Redesigning a minibinder against flavodoxin from Tritrichomonas foetus

The target is flavodoxin from the parasite Tritrichomonas foetus, a member of a family of small electron-transfer proteins that carry a flavin cofactor. The structures, contacts and rankings described here are all computed, and none has been measured at the bench.

Target sequence, flavodoxin: MSKVLIVYYSRPGENLFGAGTKILKVGNTKIVAETLHNLLNCDIVEIESNKKYPTTFKECRKEALEEKMKQYRPEIQISVDITKYEMIFLGYPIWCETVPMSILTFLEKYDFTGKKIAPFCTHEGSEWGTSLSDIQMSAKGATILQGLSIEGTSRNNCEFDLLNWINTLMI

The binder is a minibinder of 84 residues, and this is where it begins: QELRRALQATVVARLFQRYGFDVEVVEERDPSGRTVYRFELEGAEARVSQEEIEEIFRRNGGAPGYFVLLLEVARRLYEARARR

Computed backbone of the complex, before any changes:
Amino acid sequence: MSKVLIVYYSRPGENLFGAGTKILKVGNTKIVAETLHNLLNCDIVEIESNKKYPTTFKECRKEALEEKMKQYRPEIQISVDITKYEMIFLGYPIWCETVPMSILTFLEKYDFTGKKIAPFCTHEGSEWGTSLSDIQMSAKGATILQGLSIEGTSRNNCEFDLLNWINTLMI
Amino acid sequence: QELRRALQATVVARLFQRYGFDVEVVEERDPSGRTVYRFELEGAEARVSQEEIEEIFRRNGGAPGYFVLLLEVARRLYEARARR
Repeated sequence: MSKVLIVYYSRPGENLFGAGTKILKVGNTKIVAETLHNLLNCDIVEIESNKKYPTTFKECRKEALEEKMKQYRPEIQISVDITKYEMIFLGYPIWCETVPMSILTFLEKYDFTGKKIAPFCTHEGSEWGTSLSDIQMSAKGATILQGLSIEGTSRNNCEFDLLNWINTLMI
Repeated sequence: QELRRALQATVVARLFQRYGFDVEVVEERDPSGRTVYRFELEGAEARVSQEEIEEIFRRNGGAPGYFVLLLEVARRLYEARARR
């Protein structure tokens, strides 16, 4: 497991949840990432945006959309030496039909030549949007593996899907 | 791929721990150079080769393969304890 890393971004607070919204003490992506960590016993790190996004869904969505439209790269806090890892599980919520821009900040900070990225996302109906293509464009040199898409309402019941997904990776 | 087999073996050890059994797993090479996973519980040891893990997952697929491997490891650990 020393060659595997989980990297994720997650936002607690008011999020889409099923057909409405719910205030989450722990973001959906973090729950999924921690579940994966418990299964794999591998290193895990959270991307923290320097920007504090609004706690309401409506205001957060507005800022996320502005960031996407402006192609803004928020500053992030992350301390990891990716050179020691061969494989990265990359976790994120779907924002405005793609990744949060903080994910792109992370990807553009490193050279992923020779590394594999297995993306997993949480969403409430949008599936992947354009996130896979955006990741592929920003993660220089990476091989993008088959990903796993999880509805946020299933965050506490995703272990079977994670196990099945692991079996499909790295043929 | 070697990494996938290592992940699968690790998951099985973690599943044992969830059931209250402090099983540890270590990757080894046997004398012929084959990759083998040694599971340990309270001094008893069980070994499962990379080829055996591949066959279990080929025959059972998906998540059921983890359960089959867990049961095989459990059987081998039981047998190792019985020989002591």

The starting design places its long first helix across a largely greasy patch of the target. L3 sits on V4 and M87, L7 and T10 both reach M1 and L40, and L7 also meets I166. V11 rests against L39 and L163. Polar side chains work around this core: R4 hydrogen-bonds to the backbone of N167 and L169, Q8 bonds to N167, R14 bonds to the backbone of N38, and R18 forms a salt bridge with E159. The rest of the binder adds a second contact area, where F57 covers N167, the backbones of G62 and A63 bond to N167 and N164, and Y66 both packs against and hydrogen-bonds around L163 and N167.

The first candidate carries two mutations, Q1F and R14H. Q1, in the loop before the first helix, lies against the target's I171. R14, near the far end of that helix, bonds to the backbone of N38 and rests on N41. The pair ranks far worse than the starting design, which remains the best design so far. The prediction settles on no dependable way of binding, so there are no new contacts to compare. Histidine is shorter than arginine and may not span the same gap, but the two mutations are not separated here.

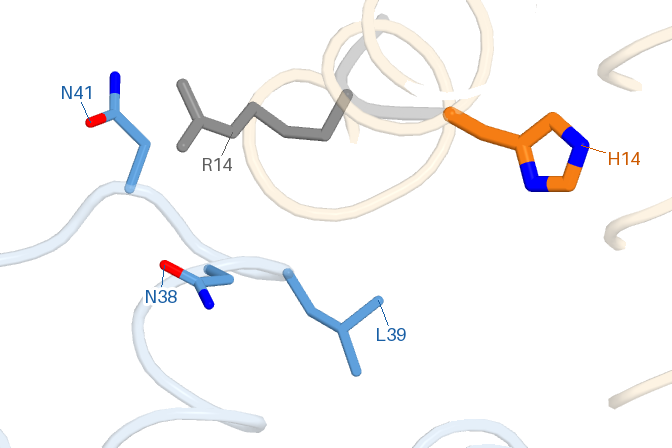
The R14H mutation laid onto the earlier design's pose, with the old side chain in gray, the new one in orange and target residues N38, L39 and N41 in blue. Only one of the repeated predictions is pictured each time, with dashes for its possible hydrogen bonds; a bond that most other predictions lack is treated as absent in the text.

Next comes Q8K, a single mutation in the middle of the first helix. Q8 hydrogen-bonds to the target's N167. The candidate ranks far worse, and the starting design is kept. Again the model gives no trustworthy pose. Lysine adds a positive charge, and a likely reason is that no acidic partner is seen near Q8 to balance it.

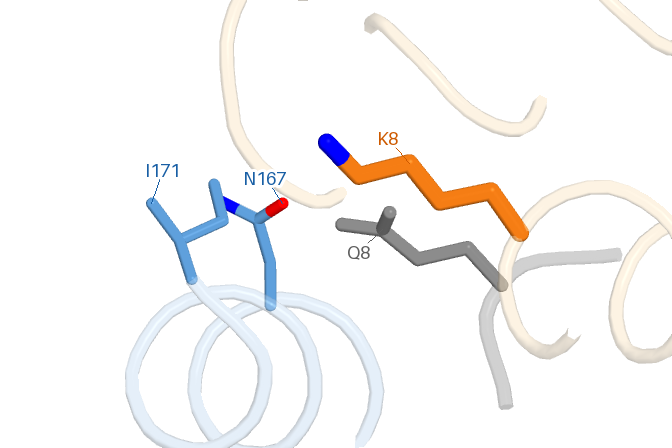
The Q8K mutation, with target residues N167 and I171.

The next candidate combines R5A and V11I, both in the first helix. R5 makes no steady contact with the target, while V11 packs against L39 and L163. This one ranks better and becomes the best design so far, carrying A5 and I11 forward. I11 keeps both leucines and adds L40 and I166. The extra carbon of isoleucine probably fills greasy space that valine leaves open, though R5A came along and may have contributed.

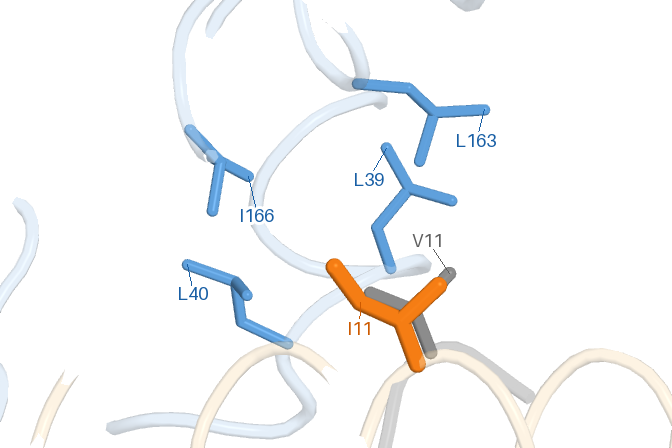
The V11I mutation, with target residues L39, L40, L163 and I166.

E2W changes the start of the first helix, where E2 has only a marginal contact with I171. The candidate ranks far worse, so the design with A5 and I11 stays in place. W2 does find a greasy partner in M87, but its neighbors pay for it: L3 and L7 lose I171, and R4 lets go of its packing on N167. The bulk of tryptophan probably pushes this end of the helix out of its earlier fit.

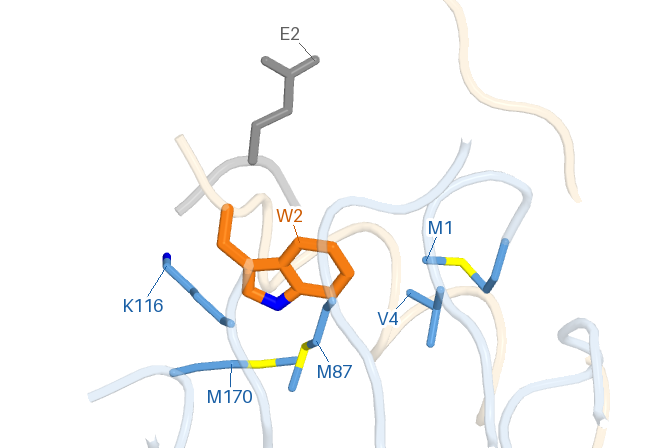
The E2W mutation, with the old binder laid onto the new pose and target residues M1, V4, M87, K116 and M170.

Further along the same helix, L15F replaces a leucine that has no steady contact with the target. The result ranks better, and F15 joins the best design so far. The new ring packs against L39 and L163, while L7 gives up a contact with I171. The larger aromatic side chain likely reaches a greasy surface that leucine falls short of.

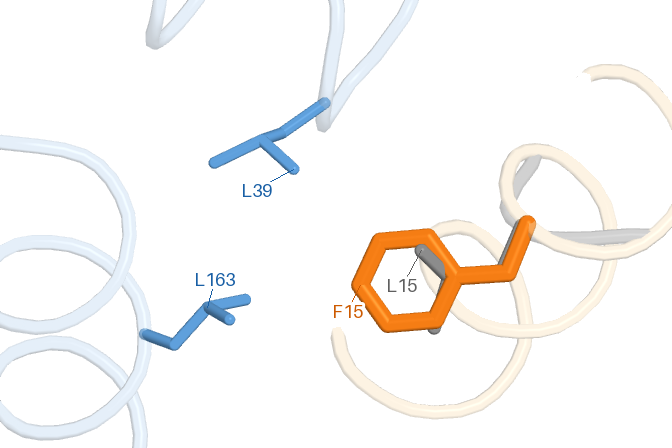
The L15F mutation, with target residues L39 and L163.

R14Q and A63V are tried together. R14 bonds to the backbone of N38 and packs on N41; A63, in the third helix, bonds through its own backbone to N164. The pair ranks better, and both mutations are carried forward. Q14 keeps the contacts of R14 without its charge, and V63 keeps the backbone bond while its side chain packs on F160 and L163. The added greasy surface of valine is a plausible source of the gain, but the share of each mutation is unknown.

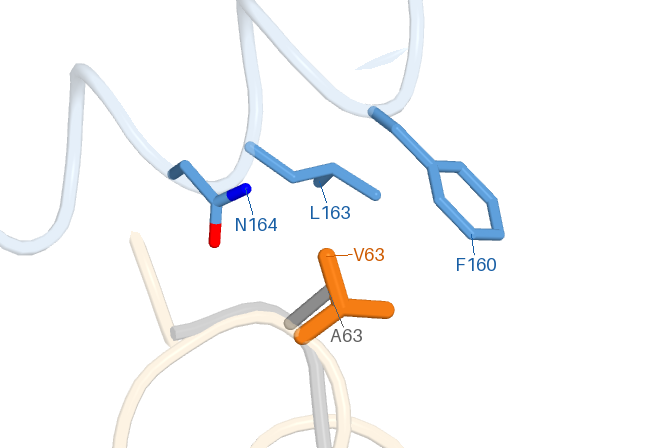
The A63V mutation, with target residues F160, L163 and N164.

Another pair, R4K and I11M, touches two busy positions. R4 bonds to the backbone of N167 and L169 and packs on N167 and I171; I11 covers L39, L40, L163 and I166. This candidate ranks worse, and the best design so far is unchanged. Both new residues hold the same contacts as the old ones, and R18 gains a bond to the backbone of N38. The losses lie elsewhere: F15 leaves L39 and L163, and the backbone of G62 drops its bond to N167. Methionine's longer, more flexible chain may disturb F15, one turn away, but the pairing with R4K leaves this open.

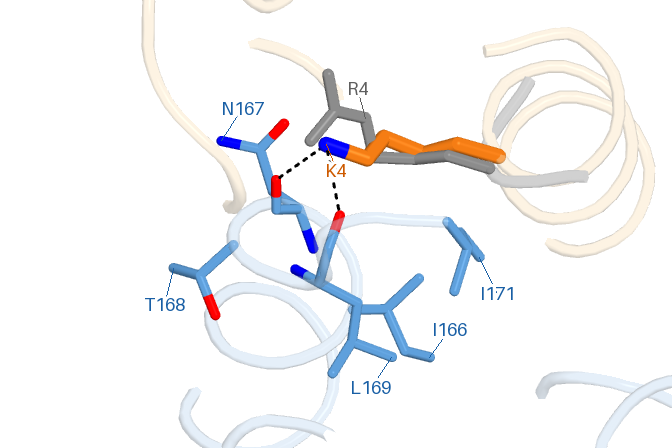
The R4K mutation, with target residues I166, N167, T168, L169 and I171.

F15M and V63A are also made together. F15 packs on L39 and L163, and V63 packs on F160 and L163 while its backbone bonds to N164. The candidate ranks far worse, leaving F15 and V63 in place. A63 retains all the listed contacts of V63, whereas M15 has no steady contact at all. That points toward the lost aromatic ring as the larger problem, without proving it.

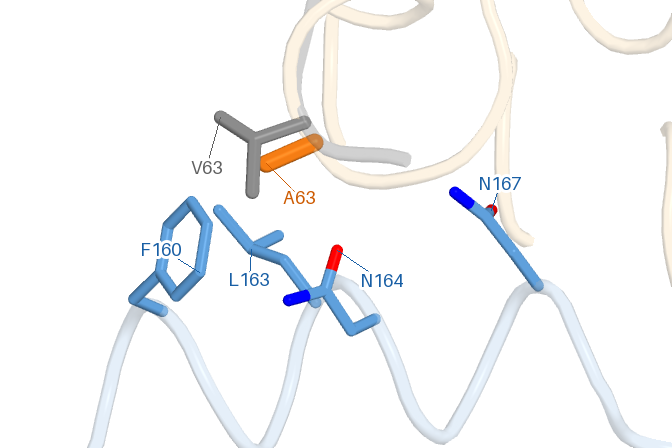
The V63A mutation, with target residues F160, L163, N164 and N167.

A6N and Q8M come as a pair in the first helix. A6 packs on M1, and Q8 hydrogen-bonds to N167. Together they rank worse, so neither is adopted. N6 loses M1, as does L7, and M8 rests on N167 without the hydrogen bond. F57 and the backbone of G62 lose N167 too. Putting a polar side chain against M1 and a greasy one against N167 probably mismatches both spots, though the two effects cannot be told apart.

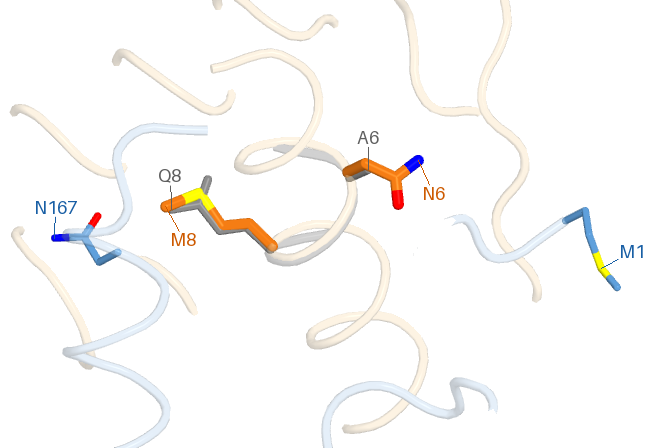
The Q8M and A6N mutations, with target residues M1 and N167.

R4H now tests the arginine position alone. R4 bonds to the backbone of N167 and L169 and packs on N167 and I171. The candidate ranks worse, and R4 remains. H4 still packs on the same two residues, but its bonds go to the backbone of I166 and N167, so L169 is lost, and L7 comes away from L40. The shorter side chain of histidine likely cannot reach as far as arginine.

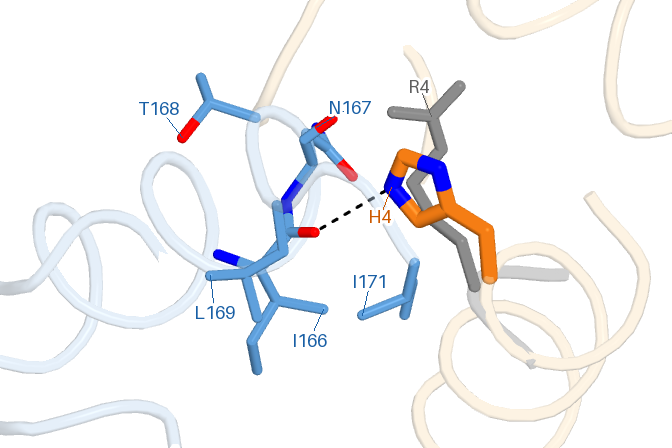
The R4H mutation, with target residues I166, N167, T168, L169 and I171.

I11L is about as small a change as a greasy position allows. I11 packs on L39, L40, L163 and I166. Even so, the candidate ranks far worse, and I11 is retained. L11 touches the same four residues, and Q8 and Q14 even gain contacts, while R4 loses its bond to the backbone of N167 and its packing on N167 and I171. Leucine matches isoleucine in size and greasiness but differs in shape, which may shift the helix slightly; the contacts alone do not fully explain so large a drop.

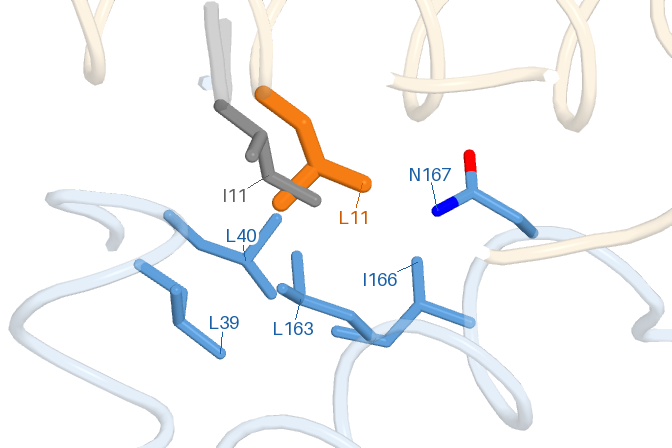
The I11L mutation, with target residues L39, L40, L163, I166 and N167.

In the third helix, Y66A removes a side chain that packs on L163 and N167 and hydrogen-bonds to N167 and to the backbone of L163. This ranks far worse, and Y66 stays. A66 has no steady contact, and the backbone of G62 loses N167 as well. Alanine has neither the ring nor the hydroxyl, so it likely gives up packing and hydrogen bonding at once.

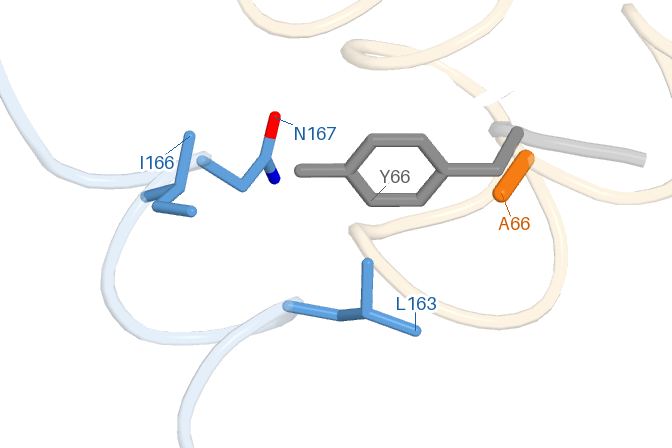
The Y66A mutation, with target residues L163, I166 and N167.

F15K puts a charge where F15 packs on L39 and L163. The candidate ranks far worse, with no change to the best design so far. K15 forms a salt bridge with E159, yet loses both leucines. R18 already pairs with that glutamate, so the new bridge probably adds too little to repay the lost greasy contact.

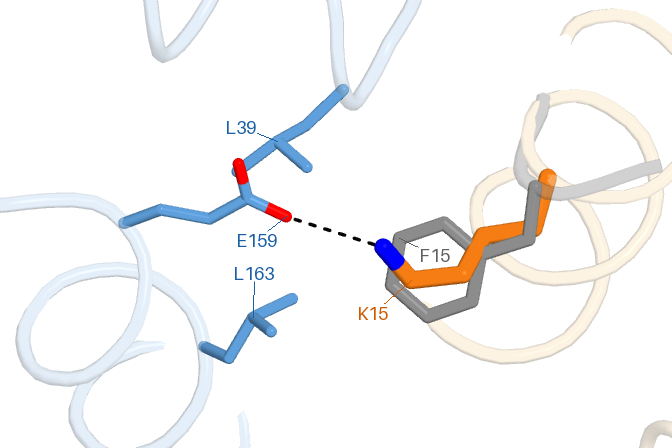
The F15K mutation, with target residues L39, E159 and L163.

F57G acts on the second helix, where F57 packs on N167. It ranks far worse, and F57 is kept. G57 touches nothing steadily, and the backbone of V63 loses its bond to N164. With no side chain, glycine cannot cover N167, which is the likeliest cause.

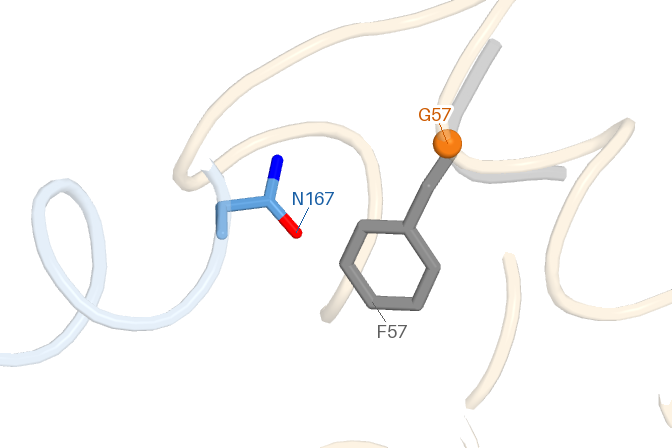
The F57G mutation, with target residue N167.

R4K and F15K are combined in one candidate. R4 bonds to the backbone of N167 and L169 and packs on N167 and I171; F15 packs on L39 and L163. The pair ranks far worse and is not taken up. K4 keeps its hydrogen bonds and I171 but loses its packing on N167, while K15 again trades the leucines for E159. Since F15K alone also ranks far worse, it may account for most of the drop.

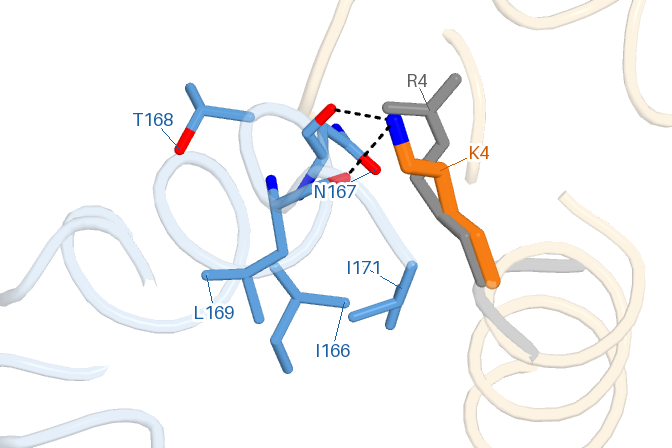
The R4K mutation, with target residues I166, N167, T168, L169 and I171.

The overall best is therefore the design carrying R5A, V11I, R14Q, L15F and A63V. It ranks far better than the starting design, and its predicted interface is confident.

Final binder sequence: QELRAALQATIVAQFFQRYGFDVEVVEERDPSGRTVYRFELEGAEARVSQEEIEEIFRRNGGVPGYFVLLLEVARRLYEARARR

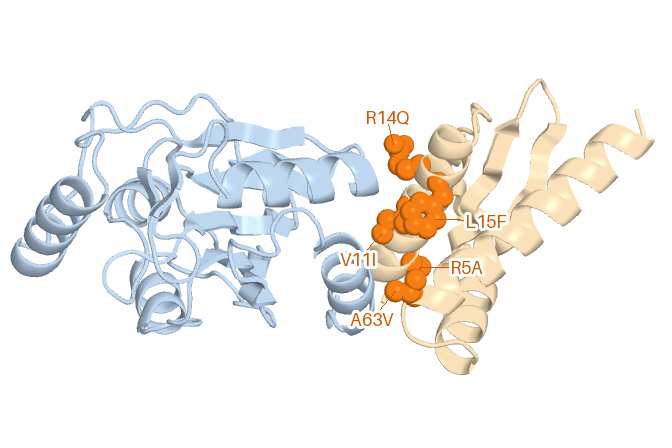
The whole final complex, with the target in pale blue, the binder in pale orange and the side chains that differ from the start as orange spheres.

What this target wants, as far as the predictions go, is a first helix with a greasy face and well-placed polar side chains beside it. L3, L7 and I11 cover the patch from V4 and M87 to L40 and I166. Position 11 favors isoleucine: leucine ranks far worse on its own, and methionine worse alongside R4K. Position 15 favors a large aromatic side chain against L39 and L163; lysine is disfavored there, and methionine appears to be, though it was tried only with V63A.

Around that core, position 4 favors arginine, since histidine ranks worse and lysine appears only in pairs that do. Position 8 favors a neutral side chain that can hydrogen-bond to N167; lysine ranks far worse, and methionine worse together with A6N. Position 14 accepts glutamine, which still bonds to the backbone of N38, while histidine remains in doubt because it came with Q1F. In the rest of the binder, F57 and Y66 should keep their rings over N167, and valine at 63 is a reasonable choice whose separate benefit is unproven. The predictions advise against bulk at position 2, charge among the leucines, and trimming the aromatic residues that cover N167.